Minibinder design against a bacterial Clp R domain-containing protein

Target sequence: MANGRAASLFHAEGRLRQECFSLPALRALRAAVDAAIRTCWPSIRSPHLFIGLLEEADEPIAQWLERNQLQASQLRQTFLELFDMSHELTPPQLQLHRSYFSEHLLQILEQAQQRAQQRGDALVTTADLLATVLTSEPSVIAECLRREGYDVAPLRESVQNL

Starting binder: MLRKLIEILRRGAKNGTLKKSDVYILSYAIYGHAKRSKDKSLKKEGLKLVLKTLKAYYDEKEYEKIINDIFGDELEKYLKFIESN

Predicted starting complex, target first:
Amino acid sequence: MANGRAASLFHAEGRLRQECFSLPALRALRAAVDAAIRTCWPSIRSPHLFIGLLEEADEPIAQWLERNQLQASQLRQTFLELFDMSHELTPPQLQLHRSYFSEHLLQILEQAQQRAQQRGDALVTTADLLATVLTSEPSVIAECLRREGYDVAPLRESVQNL
Amino acid sequence: MLRKLIEILRRGAKNGTLKKSDVYILSYAIYGHAKRSKDKSLKKEGLKLVLKTLKAYYDEKEYEKIINDIFGDELEKYLKFIESN
């Protein structure tokens, strides 16, 4: 449980506190919203955050992908296709607002903030978001990666060092 | 895509590596792909798995709400489809 020192990631009316995130992390979150919209999901969920992190991969994320011989464009396309609901559906209107985030994704954001705090940093980074989304257990992202033939254990271990 | 999602859900549920939110995500995605599938056998397999898995993860009241949320206006149509031979 957070005490009075734990900052909420959302304003009282529900908008995301953008100042809690590095600029690259904020771009990744906006890309996650866009992914959910383009695939016609009524809420923003963990696969959308993963897609957003791949779309807006900054230097730490790009280096992690290269070290693990992962191609961001290929992974992004695979996840977009797996979760594409766009056939016959109208894209929703989603925003960076608490009401559009799934409960699990809200927990991932809180855990990413805890990781940033443990580093002694005020800002949540892309590394915090990726590490949290990839190592959260249980994880649909891990199951998708396994189905695509990836060994998830080394990926999870290496992402913790970002 | 549909076969991949079915395999992911089936394996994850069997191995206990999915929570309710993961089952929801996979079920919603399977529904979306099943709507587009021309393979009636695979479509039926996927939708049967969705209903079975949701029933295992959600209590009876939650299950009723979740299937209405996922299938919407098409719920009765797909229940009949699943029960058909």
């Amino acid at each position: 449980m957070a005490n009075g020192r734990a900052a909420s990631l959302f304003h009282a009316e529900g908008r995301l506190r953008q100042e809690c995130f590095s600029l690259p992390a904020l771009r990744a979150l906006r890309a996650a919203v866009d992914a959910a919209i383009r695939t016609c999901w009524p809420s923003i969920r963990s696969p959308h955050l993963f897609i957003g992190l791949l779309e807006e991969a900054d230097e730490p994320i790009a280096q992690w992908l290269e070290r693990n011989q992962l191609q961001a464009s290929q992974l992004r396309q695979t996840f977009l296709e797996l979760f594409d609901m766009s056939h016959e559906l109208t894209p929703p209107q989603l925003q960076l607002h608490r009401s559009y985030f799934s409960e699990h994704l809200l927990q991932i954001l809180e855990q990413a903030q805890q990781r940033a705090q443990q580093r002694g940093d005020a800002l949540v980074t892309t590394a915090d978001l990726l590490a949290t989304v990839l190592t959260s257990e249980p994880s649909v992202i891990a199951e998708c990666l396994r189905r695509e033939g990836y060994d998830v254990a080394p990926l999870r271990e290496s992402v913790q060092n970002l | 895509m549909l076969r991949k999602l079915i395999e992911i859900l089936r394996r994850g549920a069997k191995n206990g590596t999915l929570k309710k939110s993961d089952v929801y995500i996979l079920s919603y995605a399977i529904y979306g792909h099943a709507k587009r599938s021309k393979d009636k056998s695979l479509k039926k397999e996927g939708l049967k798995l969705v209903l079975k898995t949701l029933k295992a993860y959600y209590d009876e009241k939650e299950y009723e709400k979740i299937i209405n949320d996922i299938f919407g206006d098409e719920l009765e149509k797909y229940l009949k489809f699943i029960e058909s031979n």

All structures and changes in binding described here were predicted by computation, and none was checked experimentally.

The first trial, p.Lys4Ile + p.Ala29Gln + p.Tyr31Arg, gave a far poorer predicted binder than the starting design. In the binder's first helix, Lys4 had formed a salt bridge with target Glu148, which isoleucine cannot make. In the second helix, Ala29 had rested against target Phe83, where glutamine may have been too large and polar. No reliable binding arrangement emerged to test either explanation.

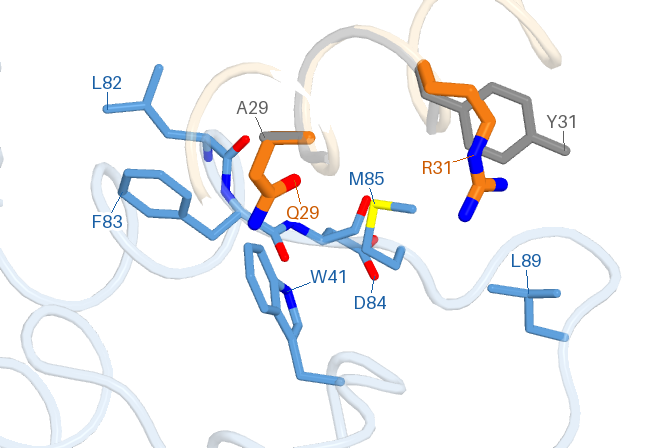
Substitutions p.Ala29Gln + p.Tyr31Arg, overlaid on the earlier pose near target Phe83 and Met85, with old side chains gray, new ones orange and target residues blue. Throughout, dashed lines are the polar contacts of just the one model drawn; some don't hold up in repeat predictions, and the text doesn't count them.

With p.Leu5Phe + p.Asp22Leu + p.Ala29Gly, the modelled interface deteriorated sharply and the binder sat differently. Residue 5 moved from target Leu82 to Trp41 and Pro42, and residue 22 from target Val140 to Phe83 and Met85. Losing Asp22's hydrogen bond to the Val140 backbone and Ala29's contact with Phe83 may have loosened the original placement.

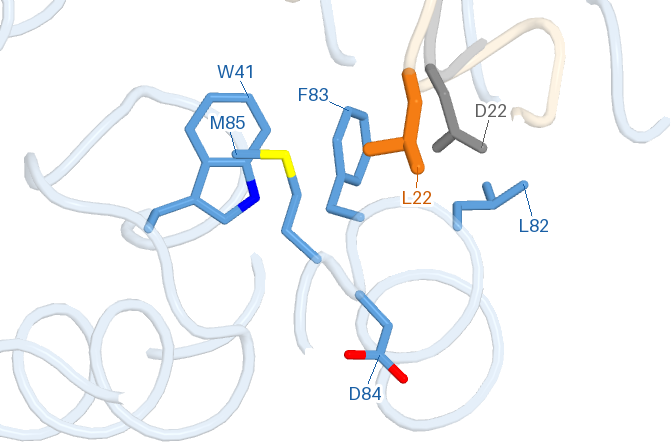
Substitution p.Asp22Leu near target Phe83 and Met85, with the old binder overlaid on the new pose.

The pair p.Glu7Gln + p.Ile25Tyr was predicted to be strongly deleterious, and the binder found no dependable position. Glutamine removed the charge that had paired with target Arg147. Ile25, in the second helix, had nestled among target Trp41, Arg45, Pro47 and Phe83, possibly too tight a space for tyrosine.

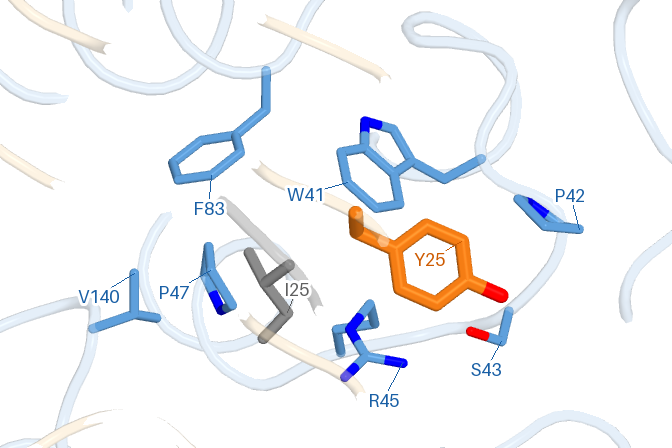
Substitution p.Ile25Tyr among target Trp41, Arg45, Pro47 and Phe83.

Predicted affinity increased with p.Lys19Asp + p.Ser21Glu, which became the best design so far. Asp19, in the binder's loop, kept a hydrogen bond to target His104 but lost lysine's bond to the target Pro138 backbone. Ser21 had merely lain against His104, whereas Glu21 formed a salt bridge with target Arg45 and hydrogen bonds to Ser102 and the His104 backbone. The longer, acidic side chain probably suited this polar patch, although neither substitution was tested alone.

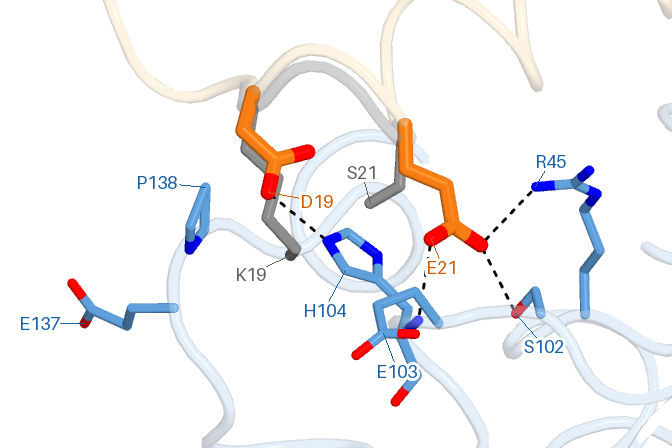
Substitutions p.Lys19Asp + p.Ser21Glu beside target Arg45, Ser102, His104 and Pro138.

Built on that design, p.Leu5Ile + p.Ile25Trp came out far behind in the prediction. Ile5 only grazed target Leu82, against which leucine had packed. Trp25 reached target Pro42 but gave up Pro47 and Phe83, suggesting that the large ring could not settle into the pocket. Hydrogen bonds from binder Asp19 to target His104 and from binder Glu21 to target Ser102 also disappeared.

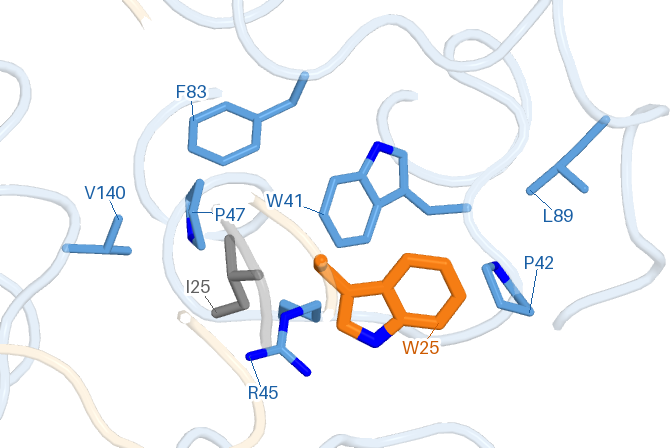
Substitution p.Ile25Trp with target Trp41, Pro42, Arg45, Pro47 and Phe83.

The combination p.Ile25Met + p.Tyr28Arg + p.Gly32Ser was a better predicted binder and was carried forward as the best design so far. Flexible Met25 kept the same pocket contacts as isoleucine. Arg28 still lay against target Trp41 and Met85, trading tyrosine's contact with Pro42 for a salt bridge to Glu88. One helical turn along, Ser32 packed against Met85, which glycine had scarcely reached, and hydrogen-bonded to Glu88. Engaging this acidic target loop residue plausibly outweighed the backbone hydrogen bonds lost by binder Asp22 and Arg36.

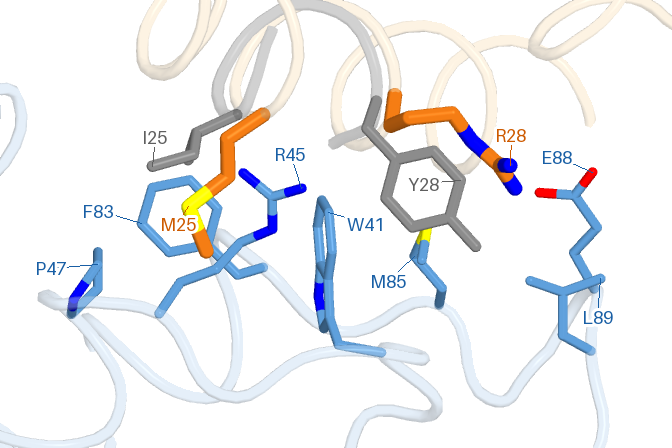
Substitutions p.Ile25Met + p.Tyr28Arg near target Trp41, Phe83, Met85 and Glu88.

Predicted affinity decreased steeply with p.Met25Ile + p.Arg28Tyr + p.Asp69Asn. Ile25 missed target Pro47, and Tyr28 retained target Met85 but lost Trp41 and the Glu88 salt bridge. Residue 69, in the fourth helix, had no lasting target contact in either form. The two reversions therefore seemed the likelier cause, though both residues had been tolerated in earlier designs.

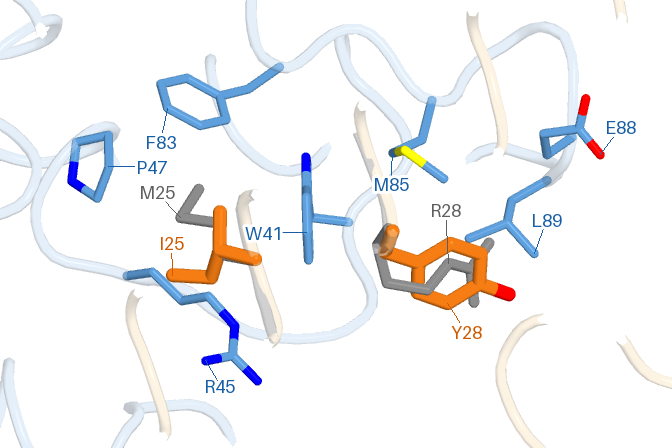
Substitutions p.Met25Ile + p.Arg28Tyr near target Trp41, Pro47, Met85 and Glu88.

The trial of p.Asp19Glu + p.Glu21Lys + p.Asp22Ala produced a much poorer predicted binder. Glu19 and Ala22 lacked the hydrogen bonds that both aspartates had made to target His104. Lys21 lost glutamate's salt bridge and hydrogen bonds, and its positive charge was presumably unwelcome beside target Arg45.

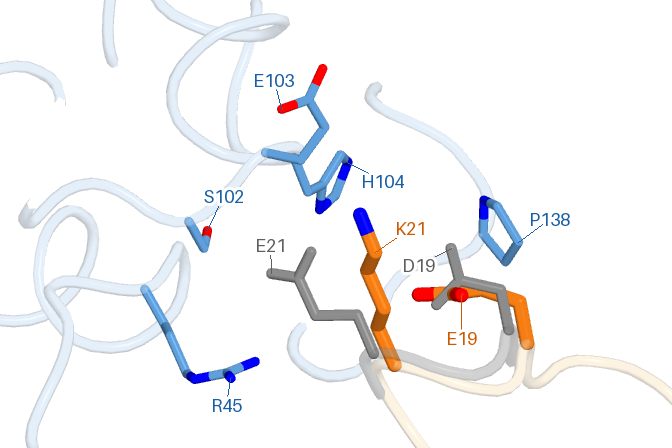
Substitutions p.Glu21Lys + p.Asp19Glu beside target Arg45, His104 and Pro138.

For p.Met1Gln + p.Leu5Tyr + p.Asp22Glu, the prediction was again strongly deleterious, with no trustworthy model of the complex. Met1 and Leu5 had both covered target Leu82, which may have favored their nonpolar side chains. Asp22 had fitted between target His104 and Val140, where glutamate would preserve the charge but add length.

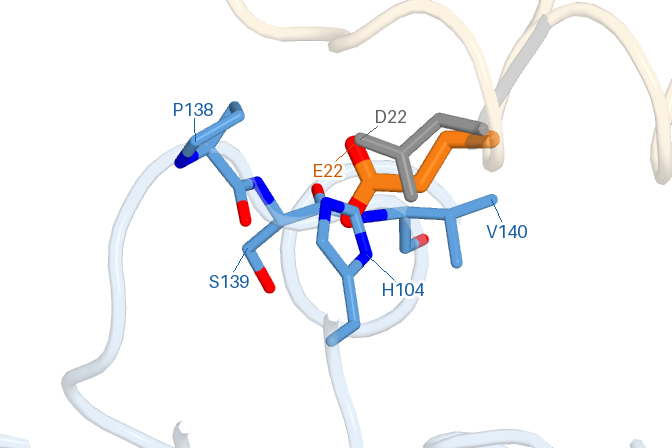
Substitution p.Asp22Glu, overlaid on the earlier pose near target His104 and Val140.

The modelled interface deteriorated greatly with p.Ile8Leu + p.Leu26Tyr. Leu8, in the first helix, kept target Glu143 and Cys144 but lost isoleucine's contacts with Leu82 and Arg147. Tyr26 touched target Phe83 and Val140 as leucine had, yet its bulk may have shifted the binder, whose Thr17 lost a backbone hydrogen bond to target Ser139.

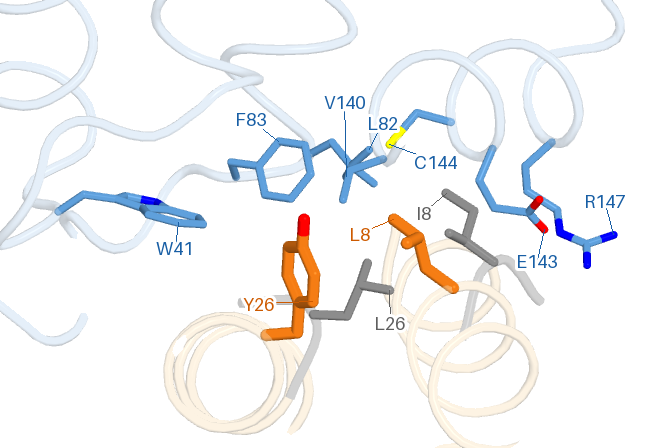
Substitutions p.Ile8Leu + p.Leu26Tyr among target Leu82, Phe83, Val140, Cys144 and Arg147.

The set p.Glu21Gln + p.Arg28Glu + p.Arg36His fell well behind the best design so far in the prediction. Neutral Gln21 stayed on target His104 but lost Arg45 and Ser102. Glu28 paired with Arg45 instead of target Glu88, and binder Ser32 lost its Glu88 hydrogen bond. His36 kept arginine's contact with target His87. The new salt bridge apparently could not replace the original charge pairings.

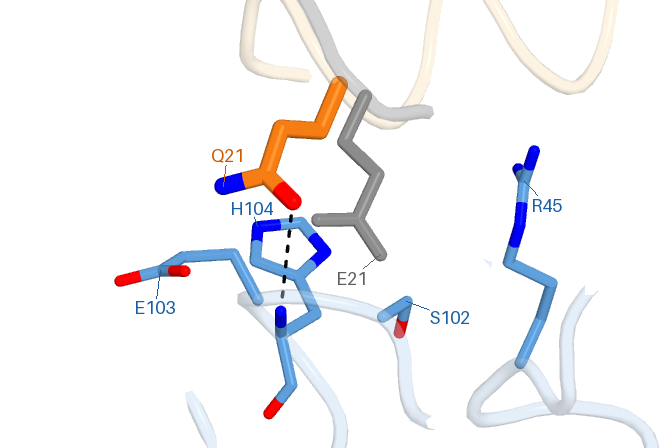
Substitution p.Glu21Gln beside target Arg45, Ser102, Glu103 and His104.

A large decrease in predicted affinity followed p.Ile8Phe + p.Met25Leu + p.Arg36Met. Phe8 lost target Glu143 and Leu25 lost target Arg45, while Met36 remained against target His87. Binder Arg11 also came close to the like-charged target Arg147. Since positions 8 and 25 stayed hydrophobic, shape may have mattered as much as greasiness there.

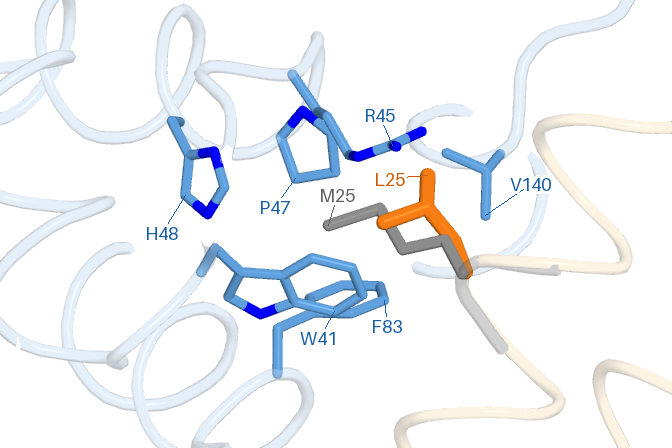
Substitution p.Met25Leu among target Trp41, Arg45, Pro47 and Phe83.

The variant p.Asp22Met + p.Met25Val + p.Arg36Asn was a poorer predicted binder, though not drastically so. Met22 spread across target Pro138, Ser139, Val140 and Glu143 but gave up the His104 hydrogen bond. The shorter Val25 reached only target Trp41 and Phe83, and Asn36 gained a hydrogen bond to target His87. The added contacts may have partly offset an underfilled pocket.

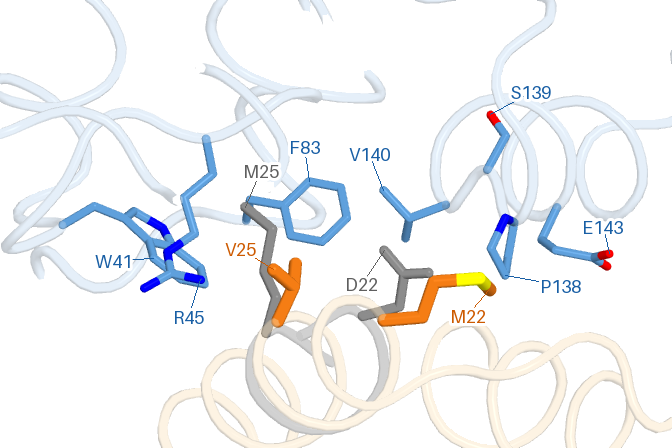
Substitutions p.Met25Val + p.Asp22Met near target Trp41, Phe83, Pro138 and Val140.

The substitutions p.Lys4Met + p.Glu21Arg + p.Arg36His were predicted to be highly deleterious. Met4 lost the salt bridge to target Glu148, and His36 no longer held target His87. Arg21 left glutamate's partners and only brushed target Pro42, Ser43 and Ser99, consistent with repulsion from Arg45. Binder Asp19 and Asp22 both lost their hydrogen bonds to target His104.

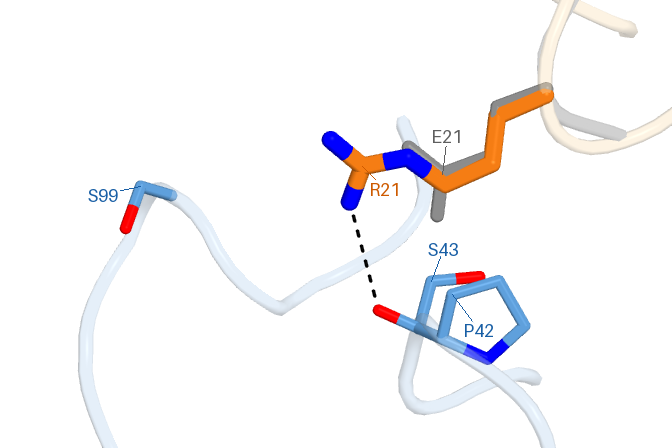
Substitution p.Glu21Arg near target Pro42, Ser43 and Ser99, with the old binder overlaid on the new pose.

With p.Asp19Glu + p.Leu26Asp, the design came out far behind in the prediction. Glu19 again kept target Pro138 but lost His104, suggesting that aspartate's shorter reach fitted better. Asp26 hardly met target Phe83 and Val140, nonpolar neighbors that had suited leucine and offered little to a carboxylate.

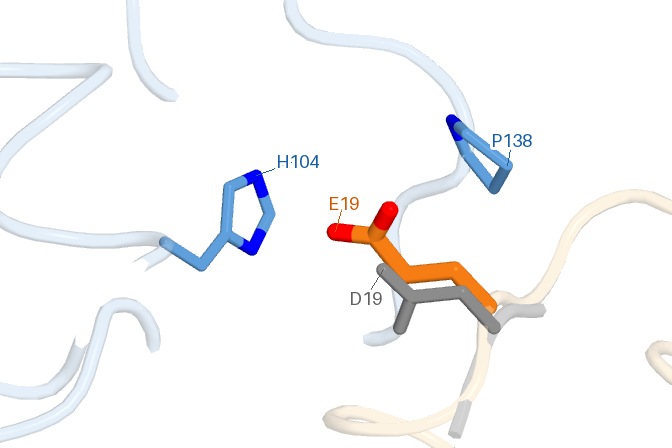
Substitution p.Asp19Glu beside target His104 and Pro138.

The best design overall carried p.Lys19Asp + p.Ser21Glu + p.Ile25Met + p.Tyr28Arg + p.Gly32Ser and was a far better predicted binder than the starting design.

Final binder: MLRKLIEILRRGAKNGTLDKEDVYMLSRAIYSHAKRSKDKSLKKEGLKLVLKTLKAYYDEKEYEKIINDIFGDELEKYLKFIESN

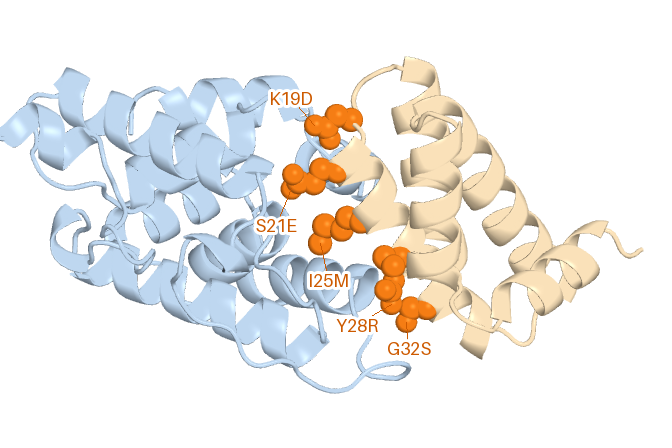
The final complex, with the target pale blue, the binder pale orange and side chains that differ from the start as orange spheres.

Because substitutions always came in groups, the preferences at single positions remained inferences. The predictions favored a closely fitted nonpolar center: binder Met25 among target Trp41, Arg45, Pro47 and Phe83, Leu26 against target Phe83 and Val140, and a small Ala29 against Phe83. From the binder's first helix, Leu5 and Ile8 covered target Leu82, while Lys4 and Glu7 paired with target Glu148 and Arg147.

Around that center, the predictions favored matched charges. On one side, binder Glu21 engaged target Arg45 and Ser102, and the short acids Asp19 and Asp22 held target His104. On the other, binder Arg28 and Ser32 engaged target Glu88. They disfavored designs with aromatic rings at binder positions 5, 8, 25 or 26, an acid at 26 or 28, a positive charge at 21, or any replacement of Asp22.